# An Antibody Fv Against an SRPBCC Family Protein

The starting design is an antibody Fv whose heavy and light chains sit across loops and a helical face of its target, an SRPBCC family protein. All structures and binding outcomes here are computed predictions, and none comes from an assay.

Target: MSTRVQKSAILNENIDKVWNVLRNFDFPSKIFPVIESSIIEGDSTPTTVGAIRVLKWKTGETNKQRLLELSDLSHKIIYELIESEQTAEVTAYISTIKLIRITESNQTLLTWESEFSADVKKDLINFESKSVSLNLQDLQKFFSK

Starting design: VH: QVQLQESGPGLVKPSETLSLTCTVSGFDIRYAALHWVRQAPGKGLEWLGVIYNSGITHYNTPFTSRLTISVDTSKNQFSLKLSSVTAADTAVYYCARSYKRALQHWGQGTLVTVSS VL: EIVLTQSPDFQSVTPKEKVTITCRASQSVSKYLHWYQQKPDQSPKLLIKHASTLESGIPSRFSGSGSGTDFTLTINSLEAEDAATYYCQQSYEFVSTFGQGTKLEIK

Predicted structure:
Amino acid sequence: MSTRVQKSAILNENIDKVWNVLRNFDFPSKIFPVIESSIIEGDSTPTTVGAIRVLKWKTGETNKQRLLELSDLSHKIIYELIESEQTAEVTAYISTIKLIRITESNQTLLTWESEFSADVKKDLINFESKSVSLNLQDLQKFFSK
Amino acid sequence: QVQLQESGPGLVKPSETLSLTCTVSGFDIRYAALHWVRQAPGKGLEWLGVIYNSGITHYNTPFTSRLTISVDTSKNQFSLKLSSVTAADTAVYYCARSYKRALQHWGQGTLVTVSS
Amino acid sequence: EIVLTQSPDFQSVTPKEKVTITCRASQSVSKYLHWYQQKPDQSPKLLIKHASTLESGIPSRFSGSGSGTDFTLTINSLEAEDAATYYCQQSYEFVSTFGQGTKLEIK
């Protein structure tokens, strides 16, 4: 059983415009209808490595996630789950979003990868896989012209 | 405020499909977590399943082959279908909405009797 | 498939007494344990969420405690209106379960 979810989608928008949105760690509430709010905790900015975002779902649950890496050169963010009201217990949960330019069509390939510690249960992996797929659909909708 | 109301036939014949609808108001059904719970006469509560905004469902293990939960956002309704019913499926059926994983709001319940 | 076992199944109690009901989970559910009250011919009503948080509108004589596998619902000074069946529920896993229930009657 894989403890990793990896999915990708083509966005119909150039990488610079996509990145200008996604490089701000509070982006989820702007893109994902299921997110009620996405707030950077404390005095950090949405581009500060180490910033914590507090996500609240419309179902009422909240998560806290810490930004571990933001690379403007690689168009990549890495973040970790530090608190959750949503998921079954798991020791570690790290996500990576990376953009790649599709030069021939001036579109963006977005890859979304989530990796769990070995104590993760199958139901959580399956839930994450479906959630990432739906998030990719929301991203495609948001960046359609 | 938040309201949920079950509706459907009170009598269903054995081997047929039990079909119920829950009409909701006071929240956006598209982004809610919506549950079905039942209670056989004189017995405890039995959780049946949940549907999320995405169409993602989770069903209690004994019901995975017989239970379907779906949502119709245009009507502010979500539905339960339970196939191949027997007398053991006679119960009061509740719809409910969870918030922060707790079942905060409940419908009044509707009795469904399975009998020939 | 987390099994919740309540104790006792039934209790006859005197008004003004302290009542304690327990719920034990077959594996850890962290704080995702909730308590419901159900009176005859009524829908269940949420009393306590997340082990210890009192739901709005619920009298302060109700309290909850515990984490992991062992949880307690306490009614500090029982009133006649508290005669009901009480259920615990875990929402730790996607597939939720209820305890078998505890019926309280007034002596």
């Amino acid at each position: 059983m894989s403890t990793r979810v990896q999915k990708s989608a083509i966005l119909n928008e150039n990488i610079d415009k996509v990145w200008n949105v996604l490089r701000n760690f509070d982006f989820p509430s702007k893109i994902f209808p299921v997110i009620e709010s996405s707030i950077i905790e404390g005095d950090s900015t949405p581009t500060t490595v180490g910033a914590i975002r507090v996500l609240k779902w419309k179902t009422g649950e909240t998560n806290k996630q810490r930004l571990l890496e933001l690379s403007d050169l690689s168009h990549k963010i890495i973040y970790e789950l530090i608190e959750s009201e949503q998921t079954a217990e798991v020791t570690a949960y790290i996500s990576t979003i990376k953009l790649i330019r599709i030069t021939e069509s001036n579109q963006t390939l977005l890859t979304w990868e989530s990796e769990f510690s070995a104590d993760v249960k199958k139901d959580l992996i399956n839930f994450e896989s479906k959630s990432v797929s739906l998030n990719l659909q929301d991203l495609q909708k948001f960046f359609s012209k | 405020q938040v309201q949920l109301q079950e509706s459907g036939p009170g009598l269903v014949k054995p081997s047929e499909t039990l079909s119920l609808t829950c009409t909701v108001s006071g929240f956006d059904i598209r982004y809610a977590a919506l549950h079905w719970v039942r209670q056989a006469p004189g017995k405890g509560l039995e959780w049946l399943g949940v549907i999320y905004n995405s169409g993602i469902t989770h069903y209690n293990t004994p019901f995975t082959s017989r239970l379907t939960i779906s949502v119709d956002t245009s009507k502010n309704q979500f539905s339960l279908k339970l196939s191949s019913v027997t007398a053991a499926d006679t119960a009061v059926y509740y719809c409910a909405r969870s918030y922060k994983r707790a079942l905060q709001h409940w419908g009044q319940g509707t009795l469904v009797t399975v009998s020939s | 498939e987390i099994v919740l076992t309540q104790s006792p199944d039934f209790q006859s109690v005197t008004p003004k007494e302290k009542v304690t009901i327990t719920c034990r989970a077959s594996q850890s559910v962290s704080k995702y344990l909730h308590w419901y009250q159900q009176k005859p011919d009524q829908s269940p009503k949420l009393l306590i969420k997340h082990a210890s948080t009192l739901e709005s509108g619920i009298p302060s004589r109700f309290s909850g405690s515990g984490s992991g596998t062992d949880f307690t619902l306490t009614i500090n000074s029982l009133e006649a209106e508290d005669a009901a069946t009480y259920y615990c529920q875990q929402s730790y896993e996607f597939v939720s379960t209820f305890g078998q229930g505890t019926k309280l009657e007034i002596k």

Numbering runs sequentially along each chain and follows no antibody scheme. Heavy Tyr31 rests on target Pro33, Val34 and Lys58, while CDR-H2 meets the helix bearing Phe127, Lys130 and Leu134. CDR-H3 reaches between the target segments around Thr59 and Glu85. The light chain covers target Ser84, Glu85, Ala88 and Glu89, and extends to Lys121, Asp123 and Phe127.

Each candidate is compared with the parent sequence, the best design up to that point, and only improvements carry forward.

## 1. Heavy Y31L + K100R

The heavy Y31L + K100R candidate is predicted to bind far more weakly than the parent sequence. Heavy Tyr31 normally covers target Pro33, Val34 and Lys58. Heavy Lys100 shares a backbone hydrogen bond with target Thr59, lies against Gly60 and forms a salt bridge with Glu85. The candidate cannot be placed reliably, and neither replacement can be blamed alone.

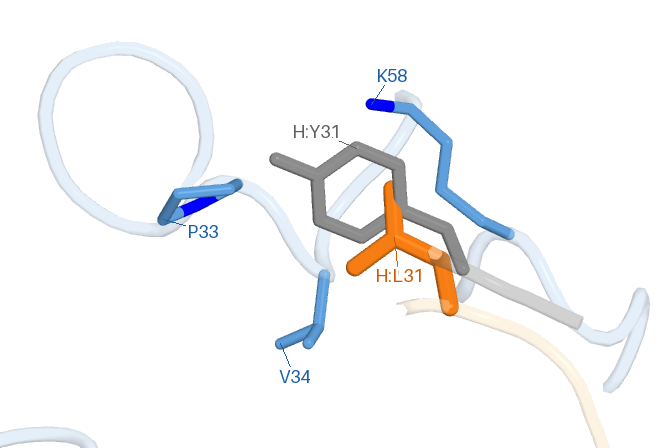
Heavy Y31L, with the old side chain gray, the new one orange, and target Pro33, Val34 and Lys58 blue. Throughout, dashed lines are the polar contacts of just the one model drawn; the discussion ignores those that don't recur across predictions.

## 2. Heavy Y31Q

For heavy Y31Q, the computed change in binding is a decrease. The glutamine's position is uncertain, but a flexible amide is probably a poor substitute for a broad ring against nonpolar target Pro33 and Val34.

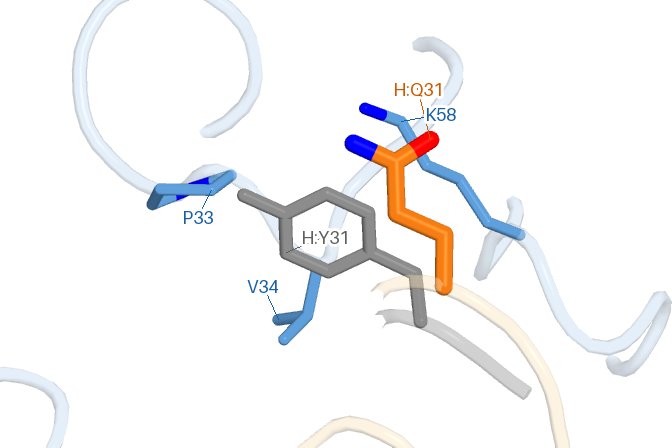
Heavy Y31Q beside target Pro33, Val34 and Lys58.

## 3. Heavy N53V + R101Y

Relative to the parent sequence, heavy N53V + R101Y greatly weakens the modelled association. Heavy Asn53 only grazes target Val34, whereas heavy Arg101 lies against target Glu61 and Gln86 and hydrogen-bonds to the backbone of Glu85 and Gln86. The arginine has more to lose, though this pair, which yields no dependable structure, cannot separate the effects.

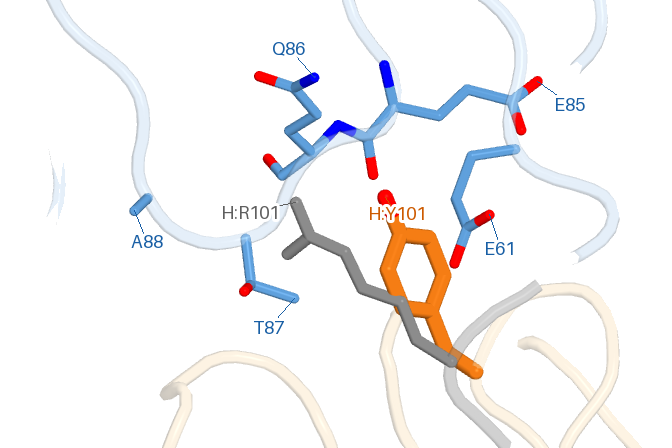
Heavy R101Y with target Glu61 and Glu85 through Ala88.

## 4. Heavy A32L

Predicted affinity for heavy A32L falls sharply. Heavy Ala32 makes only glancing contact with target Thr59, and the new complex is poorly defined. The larger leucine may disturb the packing of its own loop.

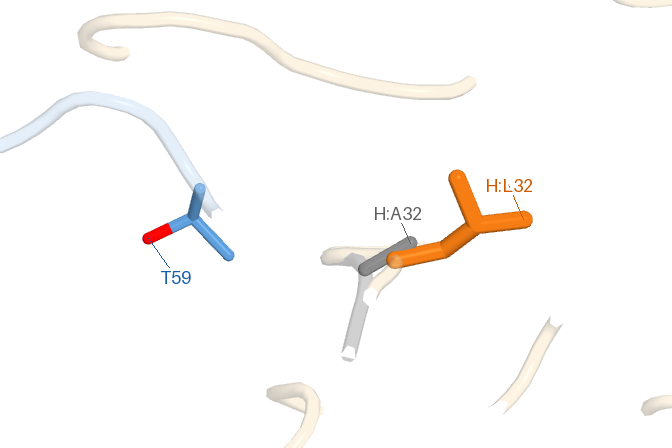
Heavy A32L near target Thr59.

## 5. Heavy K100Y + light Y92K

With heavy K100Y + light Y92K, the candidate is expected to bind much more weakly. Tyrosine lacks the charge that pairs heavy Lys100 with target Glu85. Lysine lacks the ring of light Tyr92, which lies on target Ala88 and Glu89 and hydrogen-bonds to the latter. Either loss could matter, and the resulting geometry is unresolved.

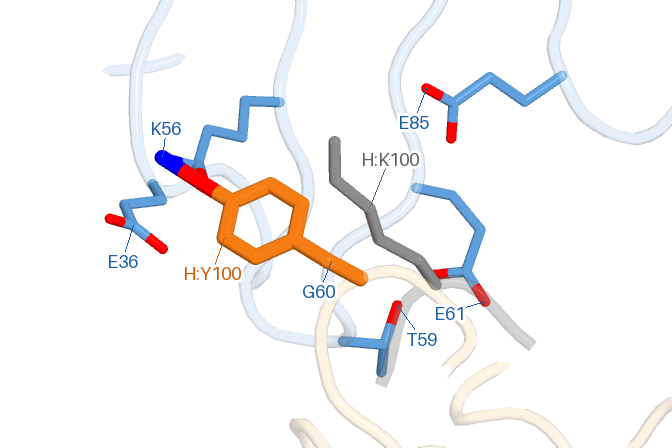
Heavy K100Y among target residues including Thr59, Gly60 and Glu85.

## 6. Heavy N53M + Y99L

Heavy N53M + Y99L brings an increase in computed binding, and both replacements enter the parent sequence. Heavy Met53 settles against target Val34, which asparagine hardly reaches. Heavy Leu99 keeps contact with target Thr59 but gives up the tyrosine's contact with Gly60 and hydrogen bond to Lys56. Added nonpolar packing may outweigh those losses, although neither replacement is tested alone.

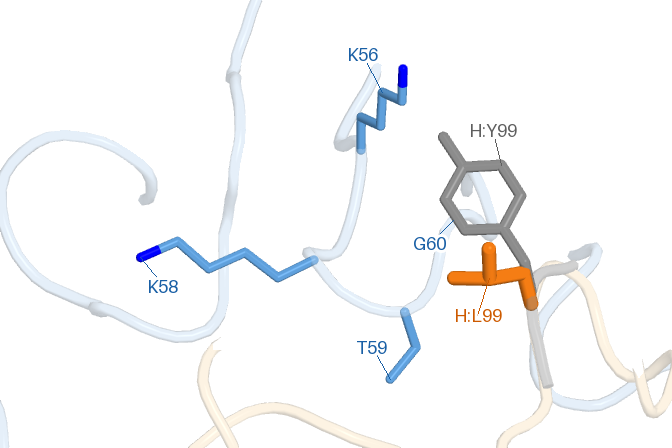
Heavy Y99L with target Lys56, Lys58, Thr59 and Gly60.

## 7. Light F94L

Light F94L severely weakens the predicted association. In the new parent sequence, light Phe94 nestles among target Thr87, Asp123, Leu124 and Phe127. The candidate has no trustworthy placement, but the smaller, nonaromatic leucine probably fills this space less well.

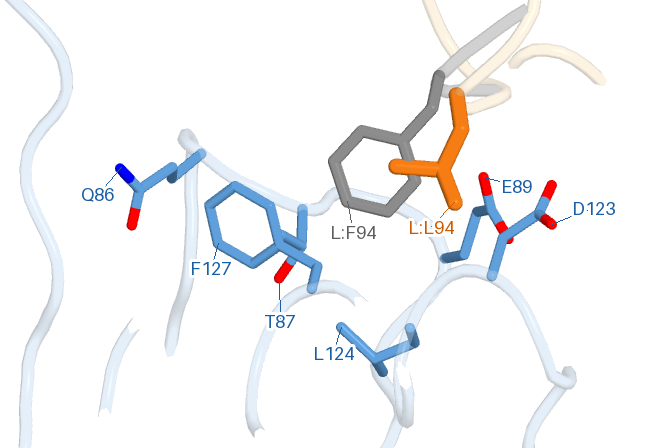
Light F94L laid onto the earlier design's pose, near target residues including Asp123, Leu124 and Phe127.

## 8. Heavy Y31E

Predicted affinity for heavy Y31E drops steeply. The ring covering target Pro33, Val34 and Lys58 is gone, and no clear arrangement emerges. Despite the nearby lysine, a carboxylate probably suits this largely nonpolar patch poorly, consistent with the glutamine result.

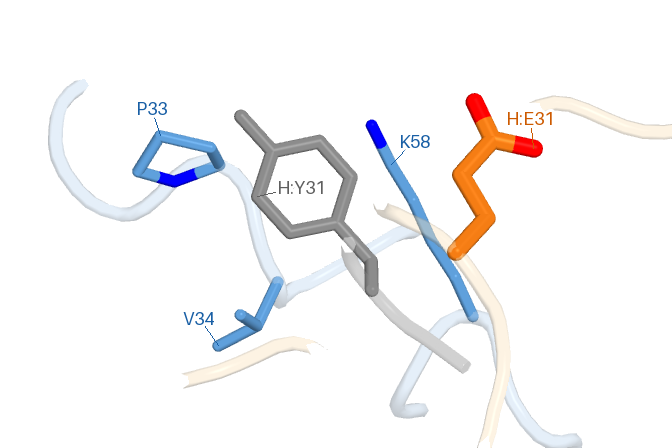
Heavy Y31E beside target Pro33, Val34 and Lys58.

## 9. Light E93K

The light E93K candidate is modelled as a far weaker binder. Light Glu93 forms a salt bridge with target Lys121 while lying near the like-charged target Glu89. Reversing the charge could relieve that repulsion, but would set two lysines together. The salt bridge appears to matter more, though the new position is uncertain.

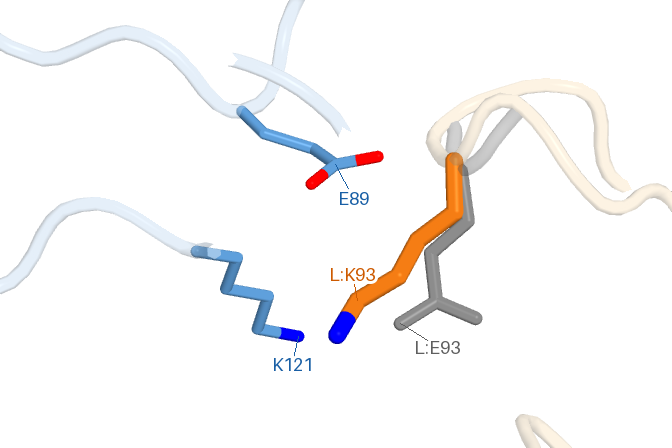
Light E93K laid onto the earlier design's pose, with target Glu89 and Lys121.

## 10. Heavy G55E

For heavy G55E, computed binding increases, and the replacement is kept. Glycine has no steady target contact, whereas heavy Glu55 leans on target Leu134, presumably through its methylene groups. Heavy Tyr52 also gains contact with target Phe127, suggesting that CDR-H2 sits more snugly on the helix.

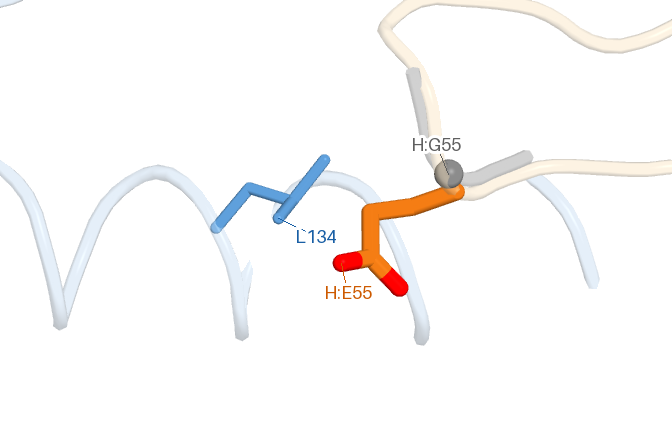
Heavy G55E beside target Leu134.

## 11. Light F94L

Made in the updated parent sequence, light F94L again greatly weakens the modelled association. Here light Phe94 touches target Asp123 and Phe127, while leucine reaches only Asp123. The lost contact between aromatic rings is a likely cause.

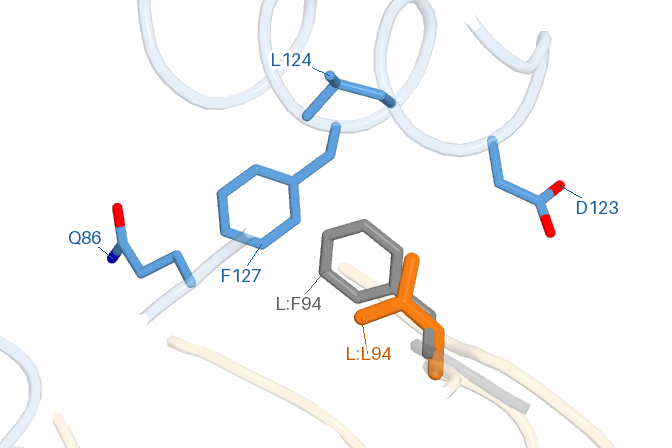
Light F94L with target Gln86, Asp123, Leu124 and Phe127.

## 12. Heavy R101L

Expected affinity for heavy R101L goes down by a large margin. A leucine side chain cannot reproduce arginine's hydrogen bonds to the backbone of target Glu85 and Gln86. No reliable structure confirms this explanation, but it also fits the earlier candidate carrying tyrosine here.

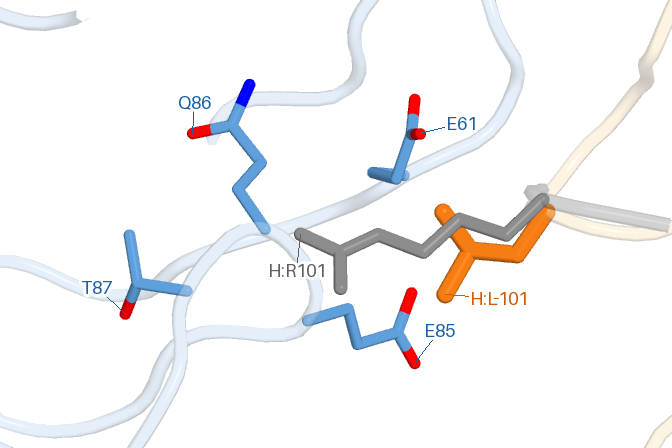
Heavy R101L laid onto the earlier design's pose, with target Glu61, Glu85, Gln86 and Thr87.

## 13. Heavy A32L

Heavy A32L, made in the current parent sequence, is once more predicted to bind far more weakly. Leucine, like alanine, merely brushes target Thr59, and heavy Arg101 even gains a hydrogen bond to the backbone of target Thr87. These contacts do not explain the loss.

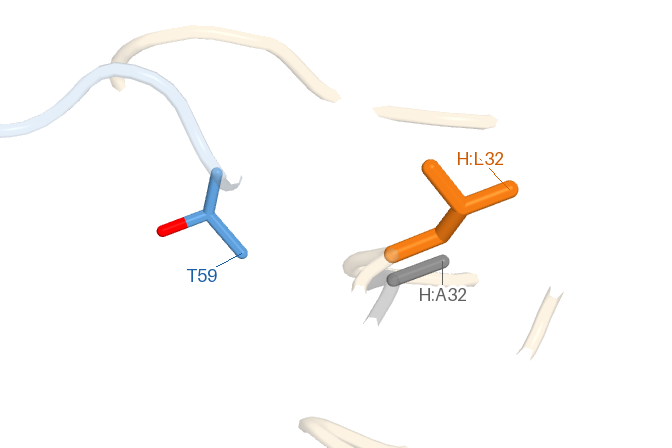
Heavy A32L alongside target Thr59.

## 14. Heavy H58F

Heavy H58F gives a large increase in computed binding and joins the parent sequence. Histidine scarcely meets target Asp123 and Phe127, but phenylalanine lies against both. Its more hydrophobic ring plausibly extends the aromatic cluster that heavy Tyr52 and light Phe94 form around target Phe127.

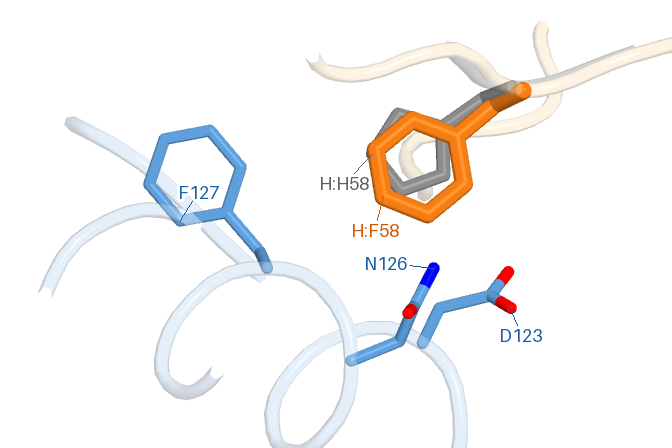
Heavy H58F with target Asp123, Asn126 and Phe127.

## 15. Heavy Y31L + I56V

Heavy Y31L + I56V leaves the predicted association much weaker. Heavy Leu31 still touches target Pro33, Val34 and Lys58. Heavy Val56 keeps target Phe127 and Lys130 but loses the isoleucine's contact with Leu134, which heavy Met53 now reaches. Both new side chains are smaller, so reduced packing at either site could be responsible.

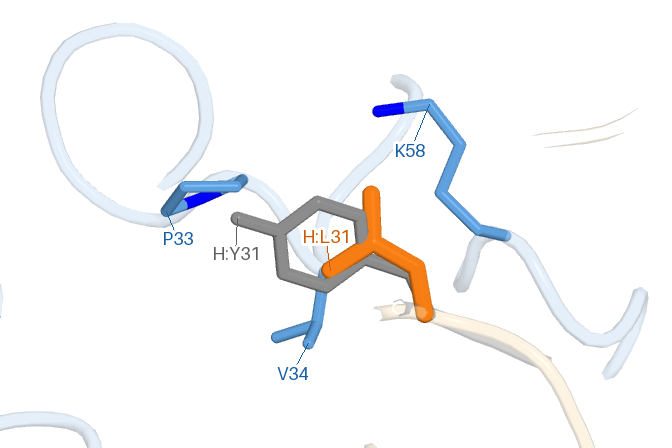
Heavy Y31L against target Pro33, Val34 and Lys58.

## The final design

The best design carries heavy N53M + G55E + H58F + Y99L with an unchanged light chain. It is predicted to bind far better than the start, through a confidently modelled interface.

Final design: VH: QVQLQESGPGLVKPSETLSLTCTVSGFDIRYAALHWVRQAPGKGLEWLGVIYMSEITFYNTPFTSRLTISVDTSKNQFSLKLSSVTAADTAVYYCARSLKRALQHWGQGTLVTVSS VL: EIVLTQSPDFQSVTPKEKVTITCRASQSVSKYLHWYQQKPDQSPKLLIKHASTLESGIPSRFSGSGSGTDFTLTINSLEAEDAATYYCQQSYEFVSTFGQGTKLEIK

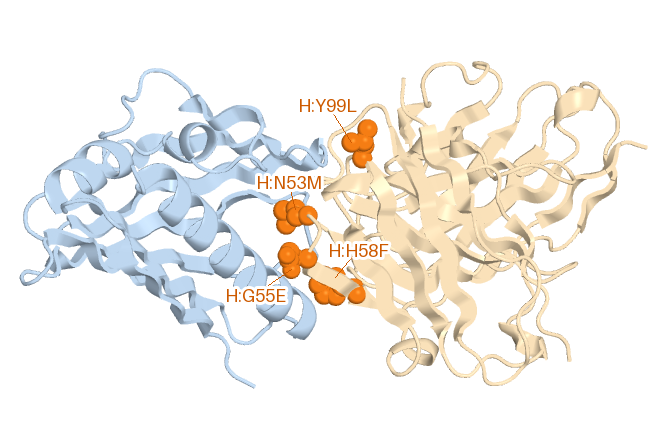
The whole final complex, with the target pale blue, the binder pale orange and the side chains that differ from the start as orange spheres.

## What the target wants from a binder

The predictions favor aromatic and nonpolar side chains around target Phe127. Single replacements support phenylalanine at heavy 58 and light 94, and heavy Tyr52, Met53 and Ile56 complete the cluster. Nearby, glutamate at heavy 55 reaches target Leu134 and is preferred to glycine.

On the target's loops, the models favor heavy Tyr31 over target Pro33 and Val34, heavy Arg101 bonding to the backbone of target Glu85 and Gln86, and light Glu93 opposite target Lys121. Heavy Lys100 pairs with target Glu85, but like heavy Met53 and Leu99, it is never varied alone.

The changes to avoid, by these predictions, are an amide or acid at heavy 31, added bulk at heavy 32, loss of arginine at heavy 101, a positive charge at light 93 and loss of the ring at light 94.